# Sequence Changes in a Nanobody Directed at Ribosomal Protein uS5 of Leptospira interrogans

The target was the small ribosomal subunit protein uS5 from Leptospira interrogans, a protein of the bacterial ribosome. The binder was a nanobody, a single antibody domain that contacts its target mainly through three loops, CDR1 to CDR3. Residues are numbered sequentially along each chain as shown.

Target sequence: MAYQDEESKEYSEKVVKIDRVAKVVKGGRRFSFNALSVVGDQRGKVGIGFGKANEVPDAIRKSIESAKKHLVKINFKGHTIPHEVIGKFKSARVILKPSTAGTGIIAGASVRSIVEKAGIQDVLTKSWGSSNPVNIVKATLDALEQLETPILAAKKRGISLNKLFGKD

Starting nanobody sequence: QVQLVESGGGLVRPGGSLRLSCAASGSITDFYAMGWYRQAPGKQRELVARITRRGSTNYADSVKGRFTISRDNAKNAVYLQMNSLKPEDTAVYYCNADDLEPGSLDYWGQGTQVTVSS

Modelled complex:
């Protein structure tokens, strides 16, 4: 019980897309709804999820529950990401580039929804290859999952954290 | 179209170990995630473990620390290492390929029985 209150208060949620789908059943036509949602704690945990239901509020609720079960931990600290990365899913491609403090999130709506919920404050992004928000979101997560921790990145390069971030 | 075939189930005593394998007829990198579910008699199918294309994992609380999911993209295979098995782990275990798209069909294997009994 207590963890439900803390999880609800700690996670930010955003509905990315809702689609209405007609299906044929006995007695005529009925509608179902598919929802894609993003959840994140703005501290490095972010996930996406899908929900299907006969009513929109239920589809959204299911998509948020699904997203909480698909959380991934991304490796960043501070205001930006440690290195440039390209994510891919089907034809969708997304590049994320580190940027200086104060740049903000330079992204289209789909990419912004993910990086913002992950807690990234400054990042340059571009997407190409697909206009499908679902594939763009999946490609963005693919990129985020490739990020190395700042400590691991500095260790691999044999430099200090200050040198990695350009403070030296 | 992908076909999933599970193997490695069987009868094991409490505290024992089993390794389940899932062979796919196609590339498992075409899916957002691969996973293992289980269903005991009279119960709903439940998630056991899930792994993304990049190796991020999620586990059910009841198996955390005892089970490990892994994948081999070159062999198009997914594995579930099950240690410290308990009688409550008795179920049919199903491999799953999930694209996470609305309206997409999930792919399931036919299942492999795991029985933990004295």
């Amino acid at each position: 019980m207590a963890y439900q209150d803390e999880e609800s208060k700690e996670y930010s949620e955003k509905v990315v897309k809702i689609d209405r789908v007609a299906k044929v059943v006995k007695g005529g036509r009925r509608f179902s709804f598919n929802a894609l949602s993003v959840v994140g704690d703005q501290r490095g945990k972010v996930g996406i999820g899908f929900g299907k239901a006969n009513e929109v509020p239920d589809a959204i609720r299911k998509s948020i529950e699904s997203a909480k079960k698909h959380l991934v931990k991304i490796n960043f600290k501070g205001h930006t990401i440690p290195h440039e990365v390209i994510g891919k899913f089907k034809s969708a491609r997304v590049i994320l580039k580190p940027s200086t403090a104060g740049t903000g999130i330079i992204a289209g709506a789909s990419v912004r929804s993910i990086v913002e919920k992950a807690g990234i404050q400054d990042v340059l992004t571009k997407s190409w290859g697909s206009s499908n928000p679902v594939n763009i979101v999946k490609a963005t997560l693919d990129a985020l999952e490739q990020l190395e921790t700042p400590i691991l990145a500095a260790k691999k390069r044999g430099i200090s954290l200050n040198k990695l971030f350009g403070k030296d | 179209q992908v076909q999933l075939v599970e193997s490695g189930g069987g009868l094991v005593r409490p505290g024992g170990s089993l390794r389940l394998s899932c062979a796919a007829s196609g590339s498992i990198t075409d899916f957002y995630a691969m996973g293992w579910y289980r269903q005991a008699p009279g119960k709903q199918r439940e998630l056991v473990a899930r792994i993304t294309r990049r190796g991020s994992t999620n586990y059910a609380d009841s198996v955390k620390g005892r089970f490990t999911i892994s994948r081999d993209n070159a062999k198009n295979a997914v594995y579930l290492q099950m240690n410290s098995l308990k009688p409550e782990d008795t179920a049919v275990y199903y491999c799953n390929a999930d694209d996470l798209e609305p309206g997409s069909l999930d792919y399931w294997g036919q299942g492999t029985q795991v029985t933990v009994s004295s």

All structures described here, and all gains, losses and neutral results, are computational estimates and not laboratory measurements.

The modelled site on the target combined helical and strand surfaces. Its helices offered charged and polar residues, among them Lys69, His70, Lys138, Asp142 and Glu145, while its strands offered the nonpolar Ile48, Phe50, Val72 and Phe89. In the starting model, the binder's Tyr32 in CDR1 lay against Ile48, Phe89, Lys138 and Leu141 of the target. The CDR2 residues Arg50, Thr52, Arg53, Arg54, Ser56 and Asn58 supplied mostly polar contacts. In CDR3, Asp99 and Glu101 paired with target lysines, and Pro102 rested on Asn34 and Phe50. The starting nanobody was the first parent sequence; each trial was compared with the parent sequence of the moment.

Trial 1. The changes were serine 56 to asparagine in CDR2 and aspartate 106 to glutamate in CDR3. In terms of binding, the pair was predicted to be a step backward from the parent sequence, which was retained. Ser56 had touched the target's Val72 and hydrogen-bonded to Glu145, whereas Asp106 had no steady partner. The variant's placement was too uncertain to show what replaced these contacts, and the result could not be assigned to either change.

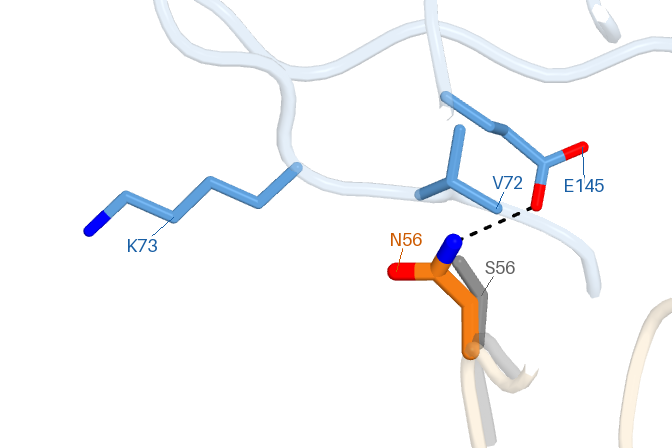
Serine 56 to asparagine, with the old side chain in gray, the new one in orange and target residues Val72, Lys73 and Glu145 in blue. In every panel, a dashed line is a polar contact in that particular model; only those that persist from model to model count as bonds in the text.

Trial 2. The change was arginine 53 to serine in CDR2. Predicted affinity annotation: a large decline from the parent sequence, which stayed in place. The Arg53 side chain had hydrogen-bonded to the backbone of the target's Lys88 and lain against Phe89. No reliable pose was obtained for the variant, but serine is much shorter and probably could not maintain both contacts.

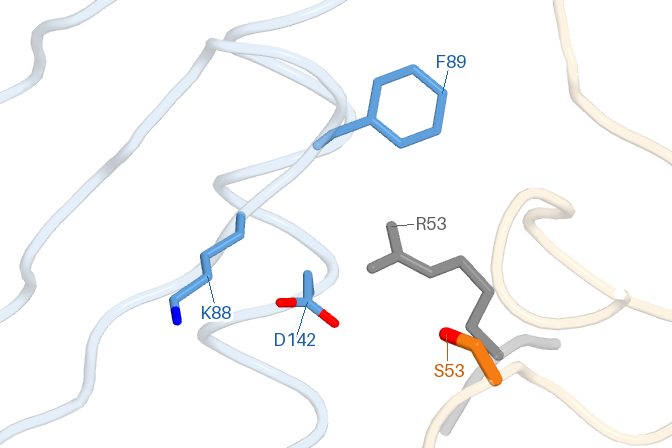
Arginine 53 to serine, shown with target residues Lys88, Phe89 and Asp142.

Trial 3. The change was arginine 50 to glutamate in CDR2. What was modelled in this case appeared to impair binding to the target severely, and the parent sequence was kept. Arg50 had hydrogen-bonded to His70 and to the backbone of Lys69, and had also packed against His70. The new contacts could not be read with confidence. Glutamate is shorter and oppositely charged, so it may have been unable to replace arginine's interactions, even with a target lysine nearby.

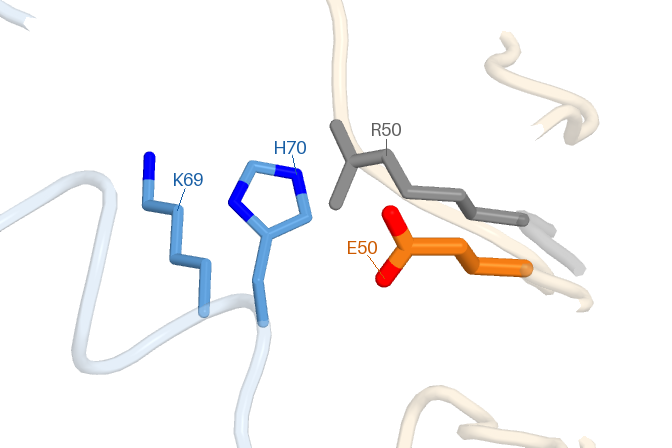
Arginine 50 to glutamate, shown with target residues Lys69 and His70.

Trial 4. The change was threonine 52 to methionine in CDR2. With it, the complex was predicted to form less readily than with the parent sequence, which was not replaced. Thr52 had both hydrogen-bonded to and packed against the target's Glu145. The model of the variant was not dependable, but methionine's side chain cannot form an ordinary hydrogen bond of the kind threonine offers, and that loss next to a charged residue probably mattered.

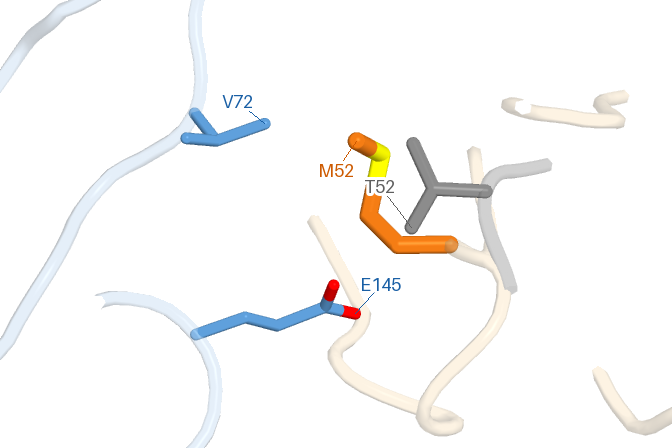
Threonine 52 to methionine, shown with target residues Val72 and Glu145.

Trial 5. The change was threonine 52 to asparagine. This substitution in the binder was predicted to weaken binding to the target greatly, and the parent sequence remained. The contacts at stake were again the hydrogen bond and packing with Glu145. Asparagine is polar too, so polarity alone was evidently not enough; its different size and shape may have fitted poorly. The uncertain pose left this unresolved.

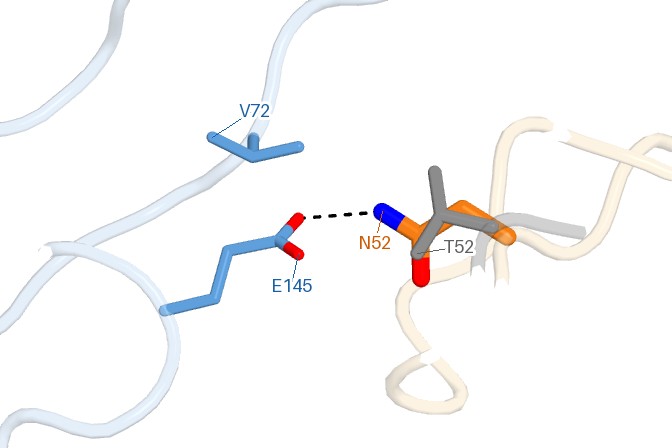
Threonine 52 to asparagine, shown with target residues Val72 and Glu145.

Trial 6. The change was arginine 50 to tyrosine. Predicted binding affinity following it turned out lower than that of the parent sequence, which was carried on. Arg50's bonds to His70 and to the backbone of Lys69 were again at risk. Tyrosine could in principle stack on a histidine, but it lacks arginine's charge and has fewer hydrogen-bonding groups, a likely handicap here. The variant's own contacts could not be established.

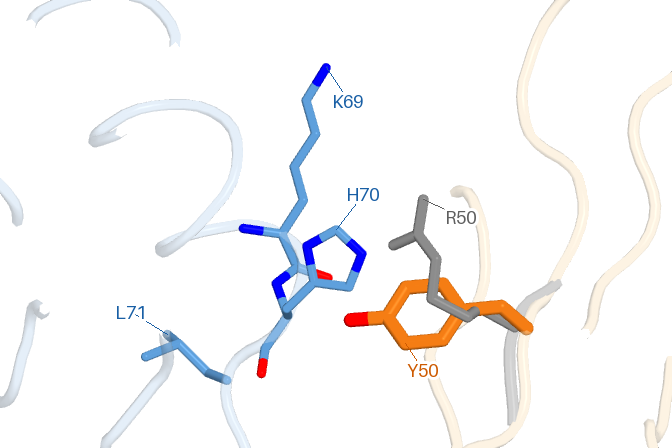
Arginine 50 to tyrosine, with the variant laid onto the earlier design's pose and target residues Lys69, His70 and Leu71 drawn.

Trial 7. The changes were serine 56 to asparagine in CDR2 and aspartate 99 to leucine in CDR3. In terms of binding, the pair was predicted to be an improvement over the parent sequence, and it became the new parent. Asn56 kept the contacts of Ser56, with Val72 and Glu145. Leu99 gave up the salt bridge to the target's Lys90 but retained its backbone hydrogen bond to Lys138. Elsewhere, Tyr32 gained a hydrogen bond to Glu145 and Leu100 gained a backbone hydrogen bond to Lys138, while Arg53 lost its bond to Lys88. These shifts may have outweighed the lost salt bridge, but the separate effects of the two changes remained unknown.

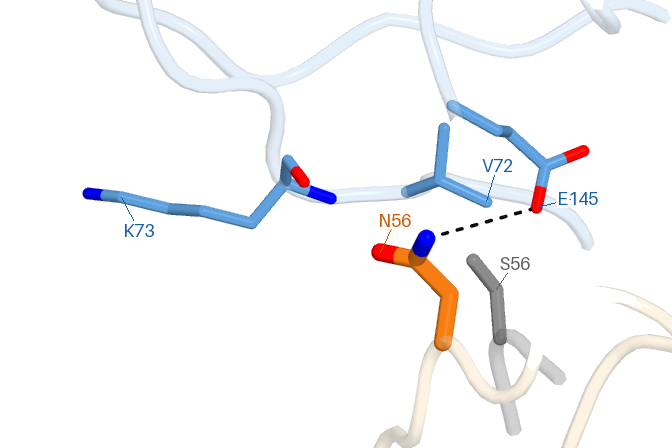
Serine 56 to asparagine, shown with target residues Val72, Lys73 and Glu145.

Trial 8. The changes were tyrosine 32 to phenylalanine in CDR1 and aspartate 98 to glutamate in CDR3. Predicted affinity annotation: a large decline from the parent sequence, which was retained. Phe32 lost the hydrogen bond to Glu145 and settled against Ile48, Phe89, Lys138 and Leu141. Glu98 kept only a marginal contact with His70, where Asp98 had packed and hydrogen-bonded. Arg53 and Glu101 gained contacts, but these evidently did not compensate. The lost polar contacts probably contributed, though the two changes could not be separated.

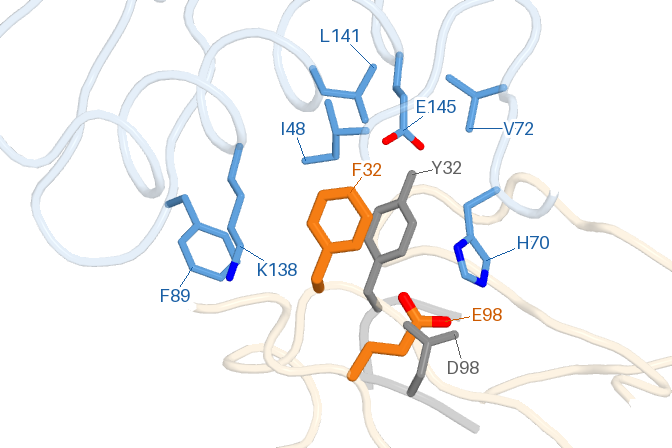
Tyrosine 32 to phenylalanine and aspartate 98 to glutamate, shown with target residues Ile48, His70, Val72, Phe89, Lys138, Leu141 and Glu145.

Trial 9. The change was glycine 103 to aspartate in CDR3. What was modelled in this case appeared to impair binding to the target, and the parent sequence was kept. Gly103 had made only slight contact with Asn34. Asp103 hydrogen-bonded to Asn34 and formed a salt bridge with Lys52, yet Tyr32 lost its contacts with Glu145. The new local bonds may have come at the expense of that more distant contact.

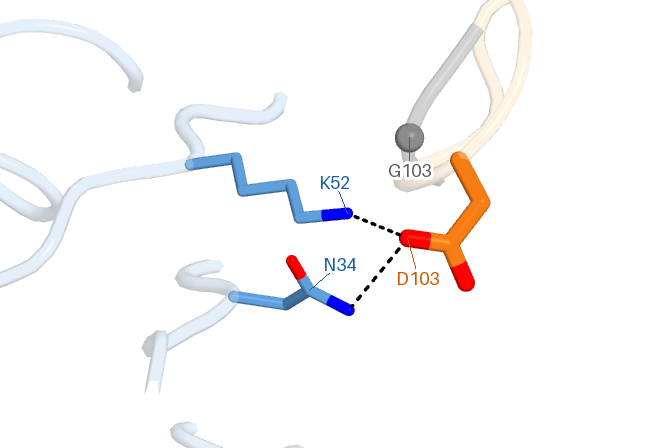
Glycine 103 to aspartate, shown with target residues Asn34 and Lys52.

Trial 10. The change was arginine 53 to serine, now in the sequence carrying Asn56 and Leu99. With it, the complex was predicted to form more readily than with the parent sequence, and the variant became the new parent. Neither Arg53 nor Ser53 had a steady target contact in these models, so the contacts do not directly explain the gain. One inference is that a long charged side chain without a partner was no asset, unlike the engaged Arg53 of the starting model.

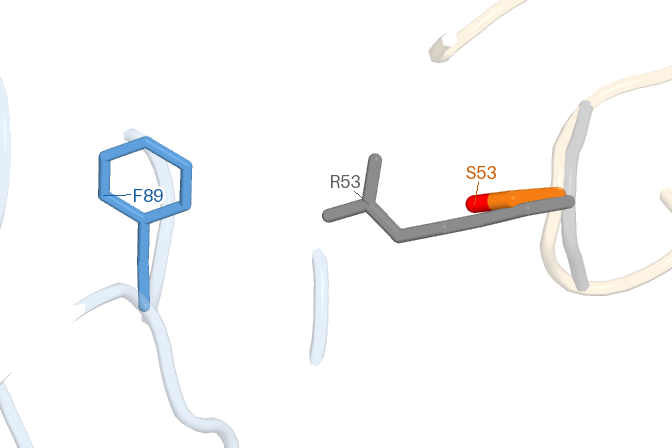
Arginine 53 to serine, shown with target residue Phe89.

Trial 11. The change was asparagine 56 to threonine. This substitution in the binder was predicted to weaken binding to the target, and the parent sequence stayed in place. Both residues touched Val72, but Asn56 hydrogen-bonded to the backbone of Lys73, whereas Thr56 bonded to Glu145. The backbone hydrogen bond from Leu99 to Lys138 also disappeared. Threonine therefore kept some polar contact, but possibly a less useful arrangement overall.

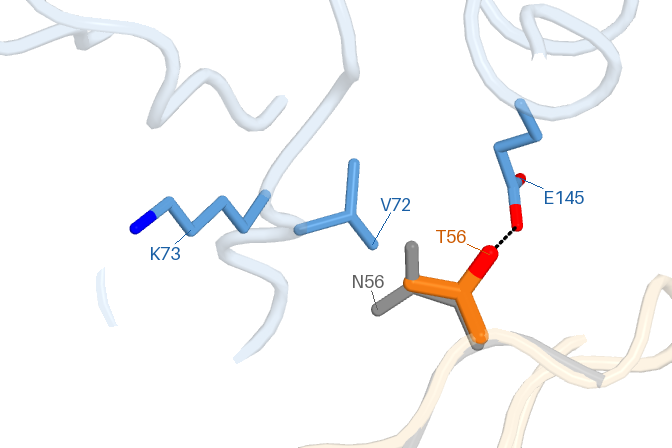
Asparagine 56 to threonine, shown with target residues Val72, Lys73 and Glu145.

Trial 12. The changes were threonine 52 to tyrosine and arginine 54 to histidine, both in CDR2. Predicted binding affinity following them turned out much lower than that of the parent sequence, which was not replaced. Thr52 had engaged Glu145, while Arg54 had formed a salt bridge with Asp142 and packed on Glu145 and Gln146. Tyrosine is far bulkier than threonine, and histidine is a weaker source of positive charge than arginine; either could have hurt. The variant's pose was too unclear to apportion the loss.

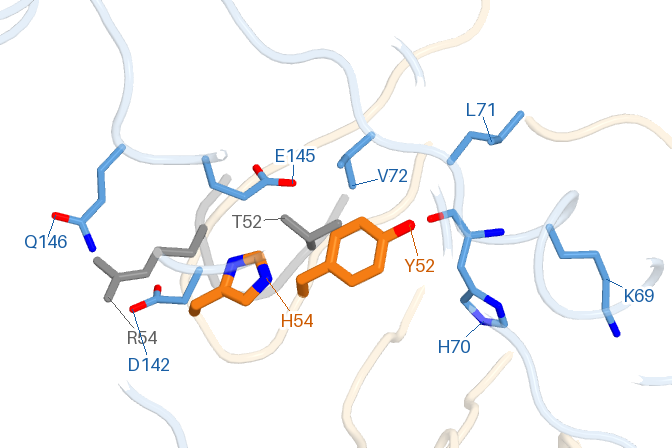
Threonine 52 to tyrosine and arginine 54 to histidine, shown with target residues Lys69, His70, Leu71, Val72, Asp142, Glu145 and Gln146.

Trial 13. The change was proline 102 to aspartate in CDR3. In terms of binding, it was predicted to be a large step backward from the parent sequence, which was retained. Pro102 had packed on the target's Phe50 and Val134. Although the variant could not be placed reliably, a charged side chain is poorly suited to two nonpolar neighbours, which probably accounts for at least part of the loss.

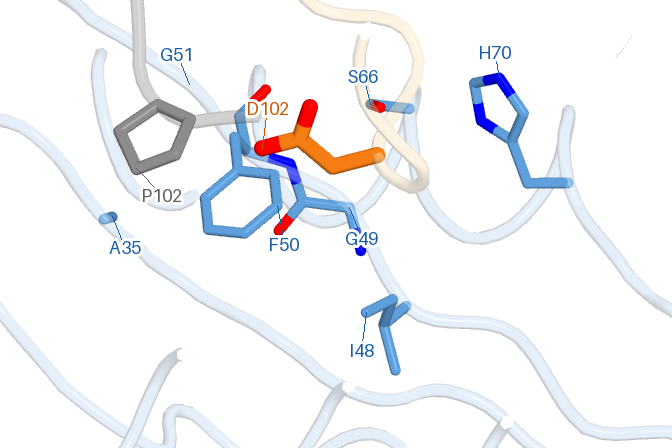
Proline 102 to aspartate, with the variant laid onto the earlier design's pose and target residues Ala35, Ile48, Gly49, Phe50, Gly51, Ser66 and His70 drawn.

Trial 14. The change was tyrosine 32 to alanine. Predicted affinity annotation: a decline from the parent sequence, which was kept. Tyr32 had packed on His70, Leu141 and Glu145 and hydrogen-bonded to Glu145. Ala32 made no lasting contact with the target. Its small side chain has neither an aromatic ring nor a hydroxyl group, a plausible reason for the loss.

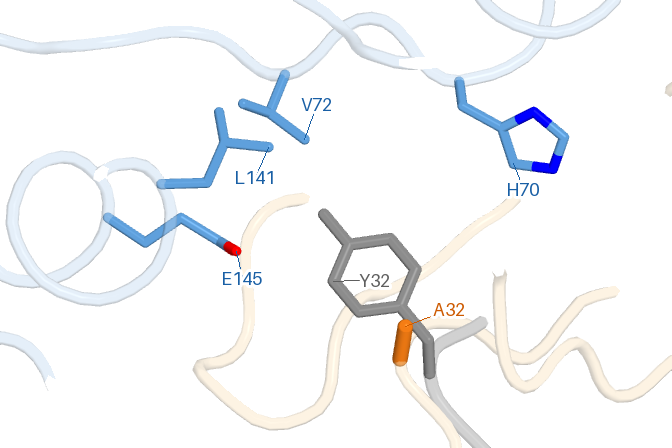
Tyrosine 32 to alanine, shown with target residues His70, Val72, Leu141 and Glu145.

Trial 15. The changes were leucine 99 to phenylalanine and proline 102 to alanine, both in CDR3. What was modelled in this case appeared to impair binding to the target, and the parent sequence remained. Phe99 lost the backbone hydrogen bond to Lys138 and grazed that residue only lightly. Ala102 still packed on Phe50 but exchanged Val134 for Asn34. The lost backbone bond may have contributed, but the effects of the two changes could not be separated.

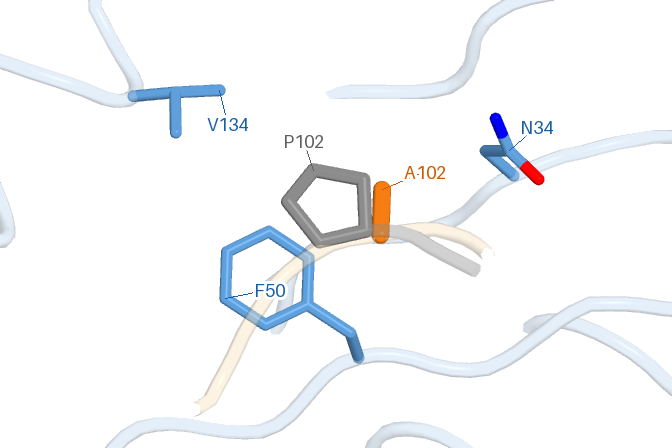
Proline 102 to alanine, shown with target residues Asn34, Phe50 and Val134.

The best design overall was therefore the parent sequence established in trial 10, which differed from the starting nanobody by asparagine 56, leucine 99 and serine 53. It was predicted to bind far better than the start, with moderate confidence in its modelled interface.

Best nanobody sequence: QVQLVESGGGLVRPGGSLRLSCAASGSITDFYAMGWYRQAPGKQRELVARITSRGNTNYADSVKGRFTISRDNAKNAVYLQMNSLKPEDTAVYYCNADLLEPGSLDYWGQGTQVTVSS

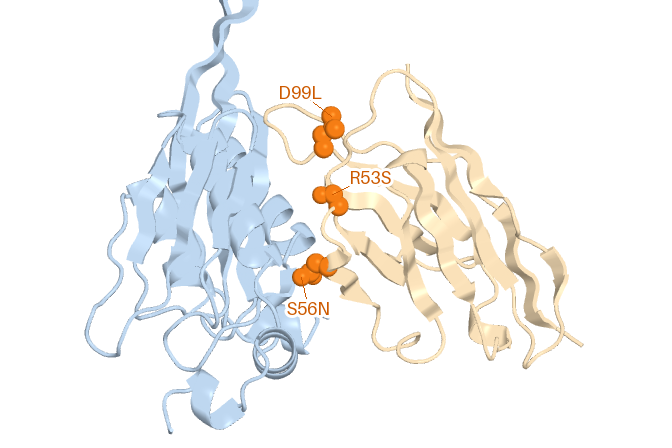
The whole final complex, with the target in pale blue, the binder in pale orange and the side chains that differ from the start as orange spheres.

Taken together, the predictions favor a binder that meets the target's helical face with well-placed polar groups and its nonpolar strand residues with a compact, uncharged CDR3. At position 32, they favor tyrosine, which combines an aromatic surface with a hydrogen bond to Glu145. Alanine was unfavorable there, while phenylalanine was tested only alongside a second change. At position 50, arginine was preferred to both glutamate and tyrosine, although those comparisons were made only in the starting sequence. At position 52, threonine beside Glu145 outperformed methionine and asparagine; tyrosine also fared badly, but only in combination. Arg54, paired with Asp142, merits keeping, with the caution that histidine was never tested alone.

At position 56, asparagine was favored over threonine, but its advantage over serine was never isolated. Leucine 99 likewise arrived with another change, so its own contribution is uncertain. Position 53 depended on context: arginine was valuable when it engaged Lys88 and Phe89, and serine was better in the later sequence, where arginine had no steady partner. In CDR3, Asp98 appears worth retaining for its contacts with His70, though its replacement was tested only in a pair. Proline suited position 102, against Phe50 and Val134, and aspartate there should be avoided. Aspartate at position 103 was also disfavored despite its new polar contacts, a reminder that an added bond is not necessarily a net gain.